Minibinder design against a Staphylococcus intermedius group antirestriction protein

Target, the antirestriction protein (possibly one domain of it): MENKQNENKIQFNLFISDLTEYNAGNLVGKWFDALTEFDAMSTYINTIAGKGNEWFISDSESDLLEVSEFHSIDDIGEMVKVIKKATFDSFVATKIKGEYENADIIKCVENNRVLILDCDVSAFEALGYYEVETSYFEEIRLDNEFISSYFDFESLGRDLLWSGEYTHIGRDDEHNHIFIINF

Starting design, a 71-residue minibinder: MRRRIREDRNSEEYLRLRAEAKDLIAKIRAAAERRKANGGNDSADDEELRELVAQLQRLIRAMVERYPKPV

Structure prediction before any mutation:
Amino acid sequence: MENKQNENKIQFNLFISDLTEYNAGNLVGKWFDALTEFDAMSTYINTIAGKGNEWFISDSESDLLEVSEFHSIDDIGEMVKVIKKATFDSFVATKIKGEYENADIIKCVENNRVLILDCDVSAFEALGYYEVETSYFEEIRLDNEFISSYFDFESLGRDLLWSGEYTHIGRDDEHNHIFIINF
Amino acid sequence: MRRRIREDRNSEEYLRLRAEAKDLIAKIRAAAERRKANGGNDSADDEELRELVAQLQRLIRAMVERYPKPV
């Protein structure tokens, strides 16, 4: 079912159920990948409404955002826009979902507040180095031997985390550090 | 994913502090080049670099404290 483009792709699969049939004891519904099948899902929902029936989301596979049984088509559409803007994979998305409510996740994605650092060092040191490097232009890039020897990047990163400027939420499946740039 | 810049970090004071940090990094690079040209075994060169990096660290900590991200 999955193709190579979906291996670490953020999942947003919804089971759209006919609620009126459900209340009558009949399990009528269909799975949709809301990211790639939104129009088909909308058509199916409209088919339920065309029978005079109500619908709901009875199950979901959603890596990034919590799904409500009674999200509207418009709500789902806005969630799709947010998920498509995300630059991180399903593993990172699942960790973010475990830490935050939808409103905060939406703000994080819309404002590019998810930071992934490919670094072999501690979270503190990685963050300290990142703060120094990204506060200035590329031409000021720190030449590492002397600055690394004398600059205490770990202490700076620790201060940044303890001050509440960033939150460390773990590592991804390639062992990169995952940070959230706090609101 | 780059750090978000808020309005306070576009202030004239913040931009001036960034310029001071940039100048200090340039001094560190120049001192490192002088140390290399001197053969890399002069303790005065090492002390100069250590002091310049300490100054940079103090400046950056002050910038982070004065211009925190919005809550």

The site lay toward the target's C-terminal end. It included the hydrophobic residues Phe137, Ile140, Phe146, Ile147, Tyr150, Phe151 and Leu156, along with the acidic Glu131, Glu139, Asp152, Asp159 and Glu165. Below, residues numbered above 100 belong to the target and all others to the binder. Nothing was measured experimentally; all structures and binding effects were computational predictions. The starting design, which served as the first running best, could not be placed on the target with confidence.

Step 1. With R3Y, R4K, R29E and V64T, the binder's predicted affinity for the target rose. The binder now had a defined position, with Thr64 in helix 2 resting against the target's Glu131, Leu156 and Leu160. Threonine is about the size of valine but has a hydroxyl, which may have suited this partly polar spot. Glu29 in helix 1 only grazed Arg141 and Asn144, and the loop residues Tyr3 and Lys4 made no lasting contact. No single mutation could be credited, and all four were carried forward.

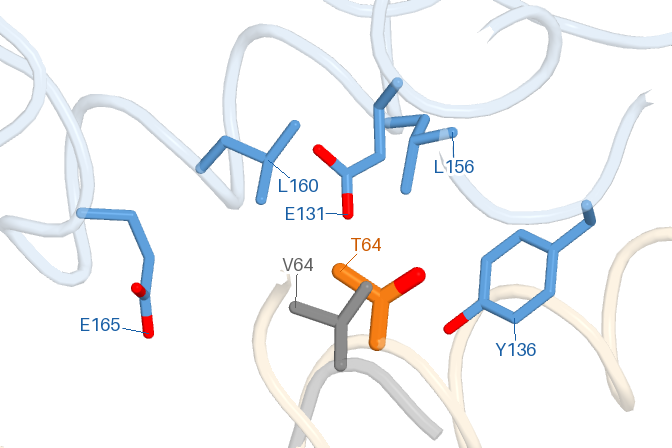
V64T near the target's Glu131, Leu156 and Leu160, with the old side chain in gray, the new one in orange and target residues in blue. These views use one predicted model apiece and draw its polar contacts as dashes; a bond that most other predictions lack is treated as absent in the text.

Step 2. The predicted outcome for L49A and V53M, relative to the running best, was a large loss. In helix 2, Leu49 had lain against the target's Phe146, and Val53 against Ile147, Tyr150 and Phe151. The variant had no reliable binding mode. Alanine probably covered too little of this hydrophobic patch, and methionine may have been too long for it, but the two effects were not separated.

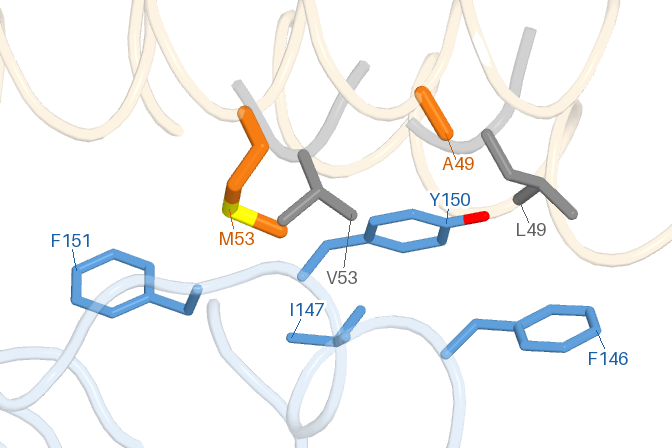
V53M and L49A beside the target's Phe146, Ile147, Tyr150 and Phe151.

Step 3. R2Y, A32P, L49R and P68G made for a worse binder in the model. Tyr2 reached the target's Gly164 and Asn182, and Arg49 kept the Phe146 contact while hydrogen bonding to Tyr150. However, Gly68 lost proline's light touch on Glu165, Arg35 left Phe146, and Arg61 lost its hydrogen bond to Ser155. Pro32 still met Phe146, but proline lacks a backbone NH and may have strained helix 1.

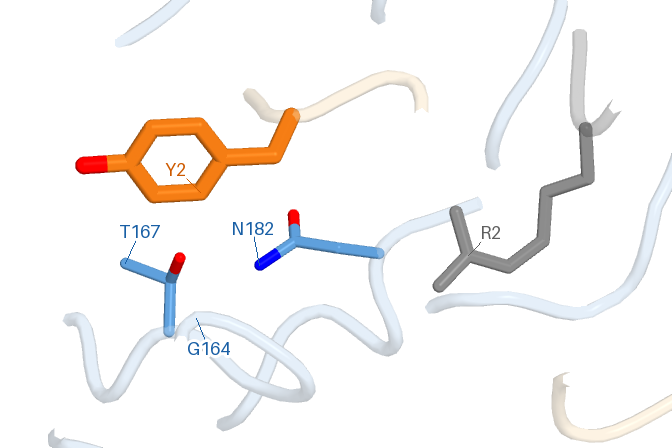
R2Y near the target's Gly164, Thr167 and Asn182, with the old binder laid onto the new pose.

Step 4. With K69Q and V71D in the C-terminal loop, predicted binding came out weaker than for the running best. Lys69 had both leaned on and hydrogen bonded to the target's Thr134, whereas Gln69 only bonded to Ser135. Asp71, like the valine before it, merely brushed Arg113. Elsewhere, Ile25 left Glu139 and Ile60 left Ile140. Making the tail more negative may have been unfavorable beside an acidic surface.

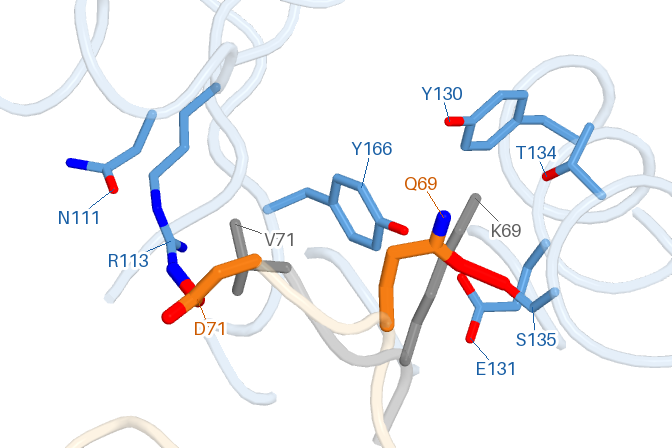
K69Q and V71D with the target's Arg113, Glu131, Thr134 and Ser135.

Step 5. With M1E, predicted affinity stayed about where it was. Neither methionine nor glutamate at the N-terminus held a contact with the target. Lys69 gained a hydrogen bond to Ser135, while Ile25 left Glu139 and Thr64 left Glu131, so a few contacts could shift with little consequence. The mutation was not kept.

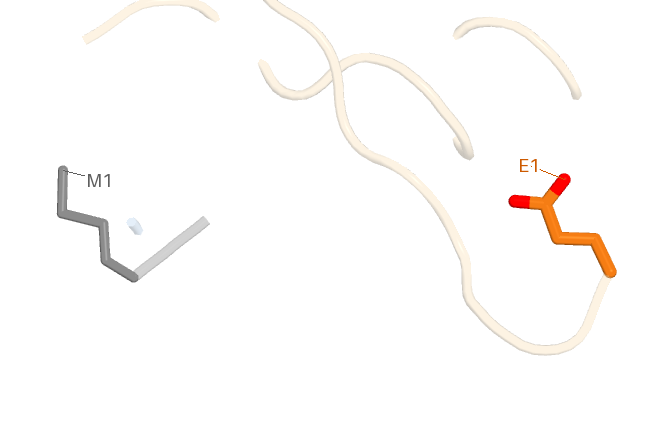
M1E, with the old binder laid onto the new pose and no target residue close enough to be drawn.

Step 6. For V53G, the computed outcome against the running best was a large loss. Glycine removed the side chain that had sat among the target's Ile147, Tyr150 and Phe151, and the binder could no longer be placed confidently. This lone mutation showed that position 53 mattered, probably because valine filled the patch and glycine also destabilizes helices.

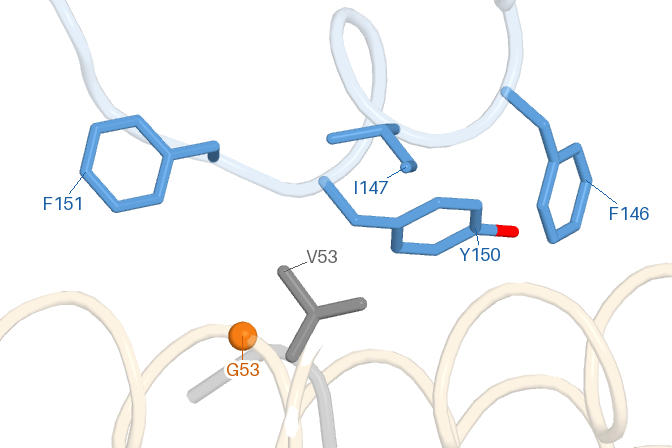
V53G beside the target's Phe146, Ile147, Tyr150 and Phe151.

Step 7. R9E, R18A, L49I and Q57N made for a far worse predicted binder. Arg18 in helix 1 had formed a salt bridge with the target's Glu139. Gln57 in helix 2 had lain against Phe151 and Asp152, hydrogen bonding to the Asp152 backbone and to Ser155. Leu49 had covered Phe146, while Arg9 had been marginal. No dependable complex remained. Replacing two arginines and adding an acid plausibly hurt against this acidic site, though any of the four mutations could have contributed.

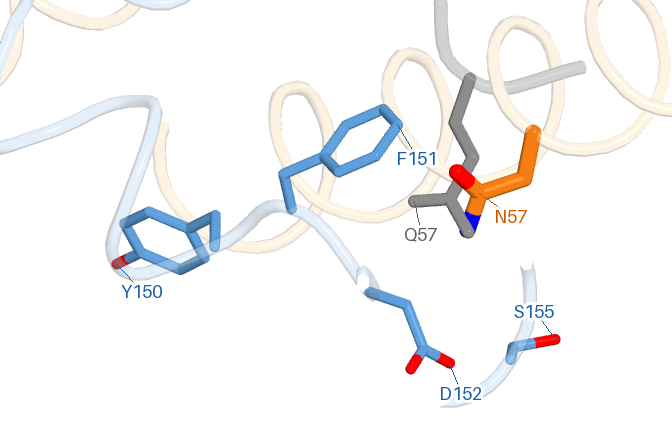
Q57N near the target's Tyr150, Phe151, Asp152 and Ser155.

Step 8. With E29D and V53I, modelled binding came out weaker than for the running best. Asp29 gained a hydrogen bond to the target's Asn144. Ile53 kept Tyr150 and Phe151 but exchanged Ile147 for Phe146. One extra carbon may have been enough to spoil the fit, although the effect of E29D could not be excluded.

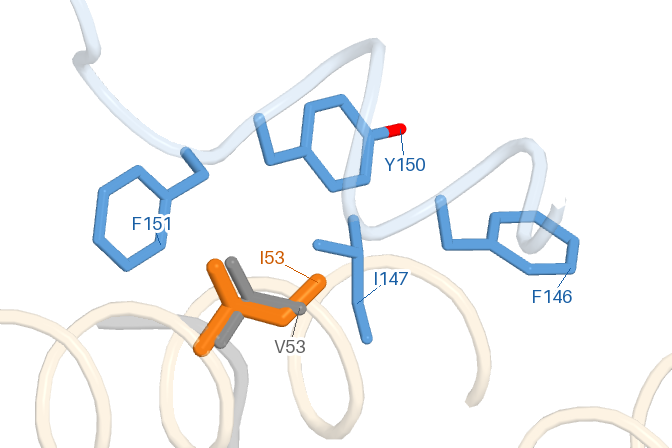
V53I against the target's Phe146, Ile147, Tyr150 and Phe151.

Step 9. With R50Q, V53A, L56Y and Q57N, all in helix 2, predicted affinity fell sharply. Arg50 had rested on the target's Tyr150 and Leu56 had just reached Ile147, flanking Val53 and Gln57. The variant had no convincing placement. A smaller side chain at 53 probably left a gap, as in step 6, and Tyr56 may have crowded the interface. Asn57 again came with other mutations and could not be judged alone.

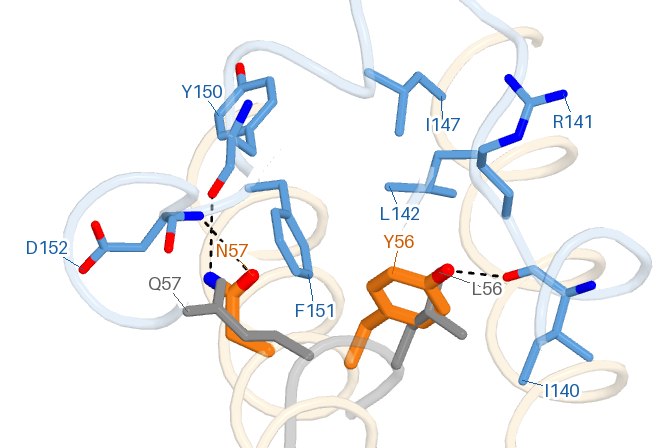
Q57N and L56Y near the target's Ile140, Ile147, Phe151 and Asp152.

Step 10. The predicted result of V53T, R61K, P68R and K69F, compared with the running best, was a large loss. Arg61 in helix 2 had hydrogen bonded to the target's Ser155 and formed a salt bridge with Asp159, Lys69 had held Thr134, and Pro68 had skimmed Glue165's position. The model no longer settled on a complex. Threonine kept valine's shape at 53 but brought a hydroxyl to a hydrophobic patch, one plausible cause among several.

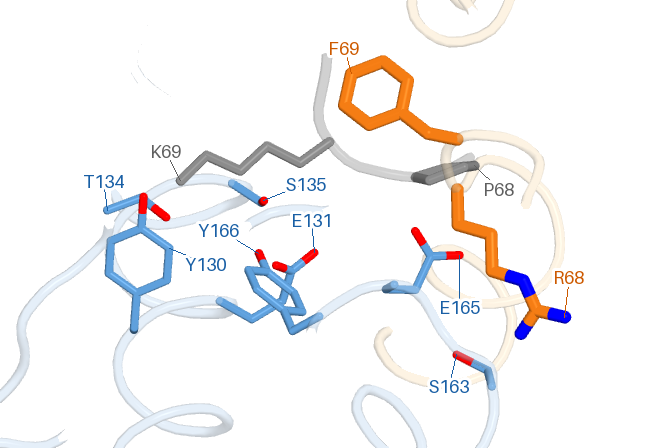
K69F and P68R near the target's Glu131, Thr134 and Glu165, with the variant laid onto the earlier design's pose.

Step 11. D46T and L49I in helix 2 made for a worse binder by prediction. Thr46 touched the target's Tyr150 as lightly as aspartate had. Ile49 kept Phe146 and added Tyr150, while Ile60 lost Ile140. The local contacts did not explain the drop, though both new residues branch at the beta carbon, which helices tend to disfavor.

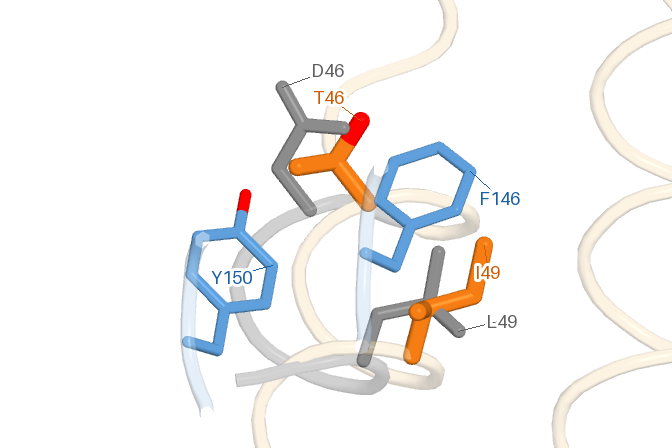
L49I and D46T beside the target's Phe146 and Tyr150.

Step 12. With Q57E, Y67N, P68E and K69R, computed binding came out weaker than for the running best. Glu57 kept the hydrogen bond to the target's Asp152 backbone but lost the one to Ser155, and it put a negative charge beside an aspartate. Asn67 picked up Tyr136, while Glu68 and Arg69 held no contact, and Ile60 again left Ile140. Charge repulsion and a looser tail may both have played a part.

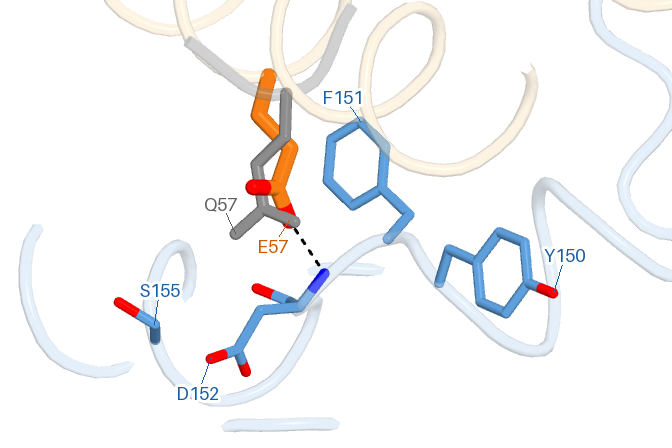
Q57E near the target's Phe151, Asp152 and Ser155.

Step 13. With I60F, the binder's predicted affinity rose. Ile60 in helix 2 had contacted the target's Tyr136, Ile140 and Phe151. Phe60 kept the latter two and also reached Glu131, Val132, Ser135, Phe137 and Leu156. The larger ring apparently filled a mostly hydrophobic pocket that isoleucine had only partly occupied. Salt bridges also appeared from Lys22 to Glu139 and from Arg61 to Glu165, although Arg61 lost its Ser155 hydrogen bond and Ile28 left Ile147. This mutation earned the credit alone and joined the running best.

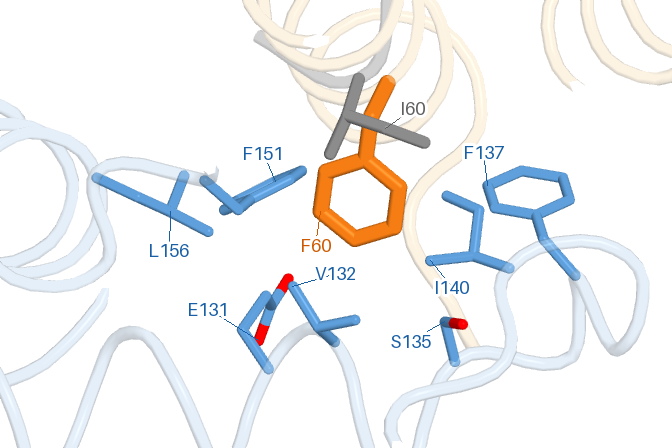
I60F among the target's Val132, Phe137, Ile140, Phe151 and Leu156.

Step 14. For I25L and Q57S, the modelled outcome against the running best was a gain. Leu25 in helix 1 kept the target's Glu139 and traded Ile140 for Arg141. Ser57 retained the Phe151 contact and the hydrogen bond to the Asp152 backbone, without the bond to Ser155. Ile28 returned to Ile147, Ala21 met Glu139, and Arg6 paired with Glu165, while the two salt bridges from step 13 disappeared. The small serine may have let the helices seat better, but its share was not isolated. Both mutations were carried forward.

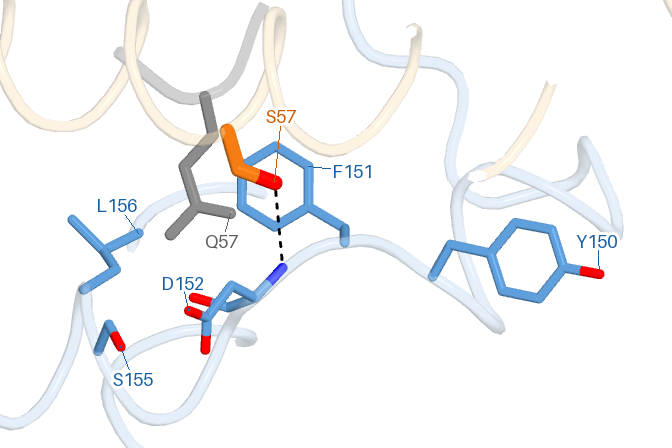
Q57S beside the target's Phe151, Asp152 and Ser155.

Step 15. R50K and P68V made for a far worse predicted binder. Lys50 still lay on the target's Tyr150, but Val68 lost the contact proline had made with Glu165. The binder shifted, and helix 1 gave up its contacts from Ala21 to Glu139, Leu25 to Arg141 and Ile28 to Ile147, while gaining others. Proline's rigidity may have helped position the tail, though the local changes hardly accounted for so large a drop.

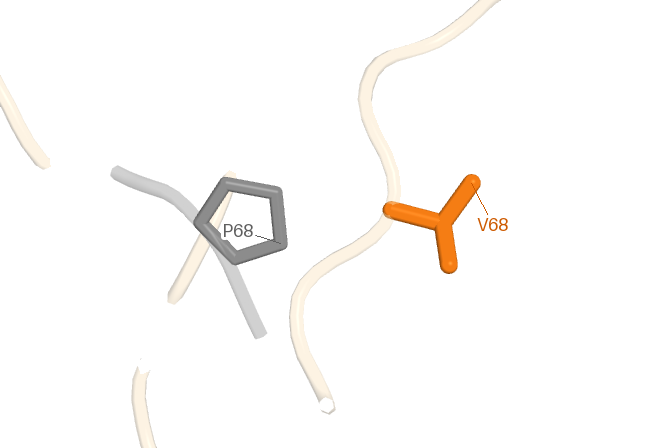
P68V, with the old binder laid onto the new pose and no target residue close enough to be drawn.

The overall best was the design from step 14, carrying R3Y, R4K, I25L, R29E, Q57S, I60F and V64T. It had a confidently modelled interface and was predicted to bind far better than the starting design.

Final design: MRYKIREDRNSEEYLRLRAEAKDLLAKIEAAAERRKANGGNDSADDEELRELVAQLSRLFRAMTERYPKPV

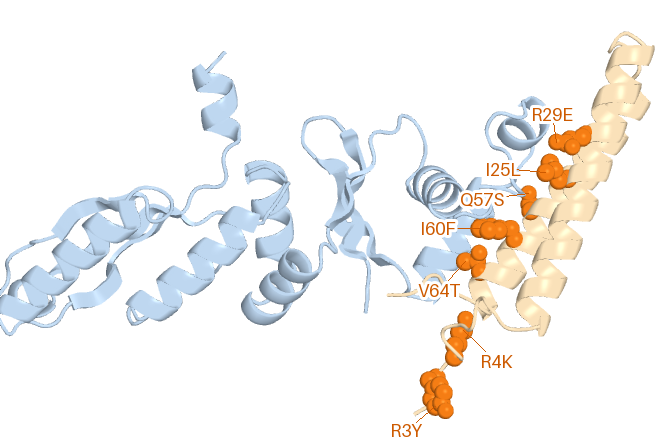
The whole final complex, with the target in pale blue, the binder in pale orange and side chains that differ from the start as orange spheres.

Overall, the predictions favored a closely fitted hydrophobic face on the binder's helix 2. The clearest evidence was for valine at 53, against the target's Ile147, Tyr150 and Phe151, and phenylalanine at 60, in the pocket lined by Val132, Phe137, Ile140, Phe151 and Leu156. Leu49 and Arg50 covered the patch at Phe146 and Tyr150, supported from helix 1 by Ile28, Ala32 and Arg35. A small, neutral hydrogen-bonding residue at 57 suited the Asp152 backbone, in combination with Leu25, and Thr64 rested on Leu156.

Around that core, the predictions favored positive side chains facing the target's acids: Arg6 with Glu165, Arg18 with Glu139, Arg61 with Asp159 and Lys69 with Glu131. They disfavored smaller, larger or polar replacements for Val53, replacing Leu49, Pro68 or Lys69, asparagine or glutamate at 57, and proline within helix 1. Apart from V53G, those warnings came from combined mutations and were correspondingly less certain.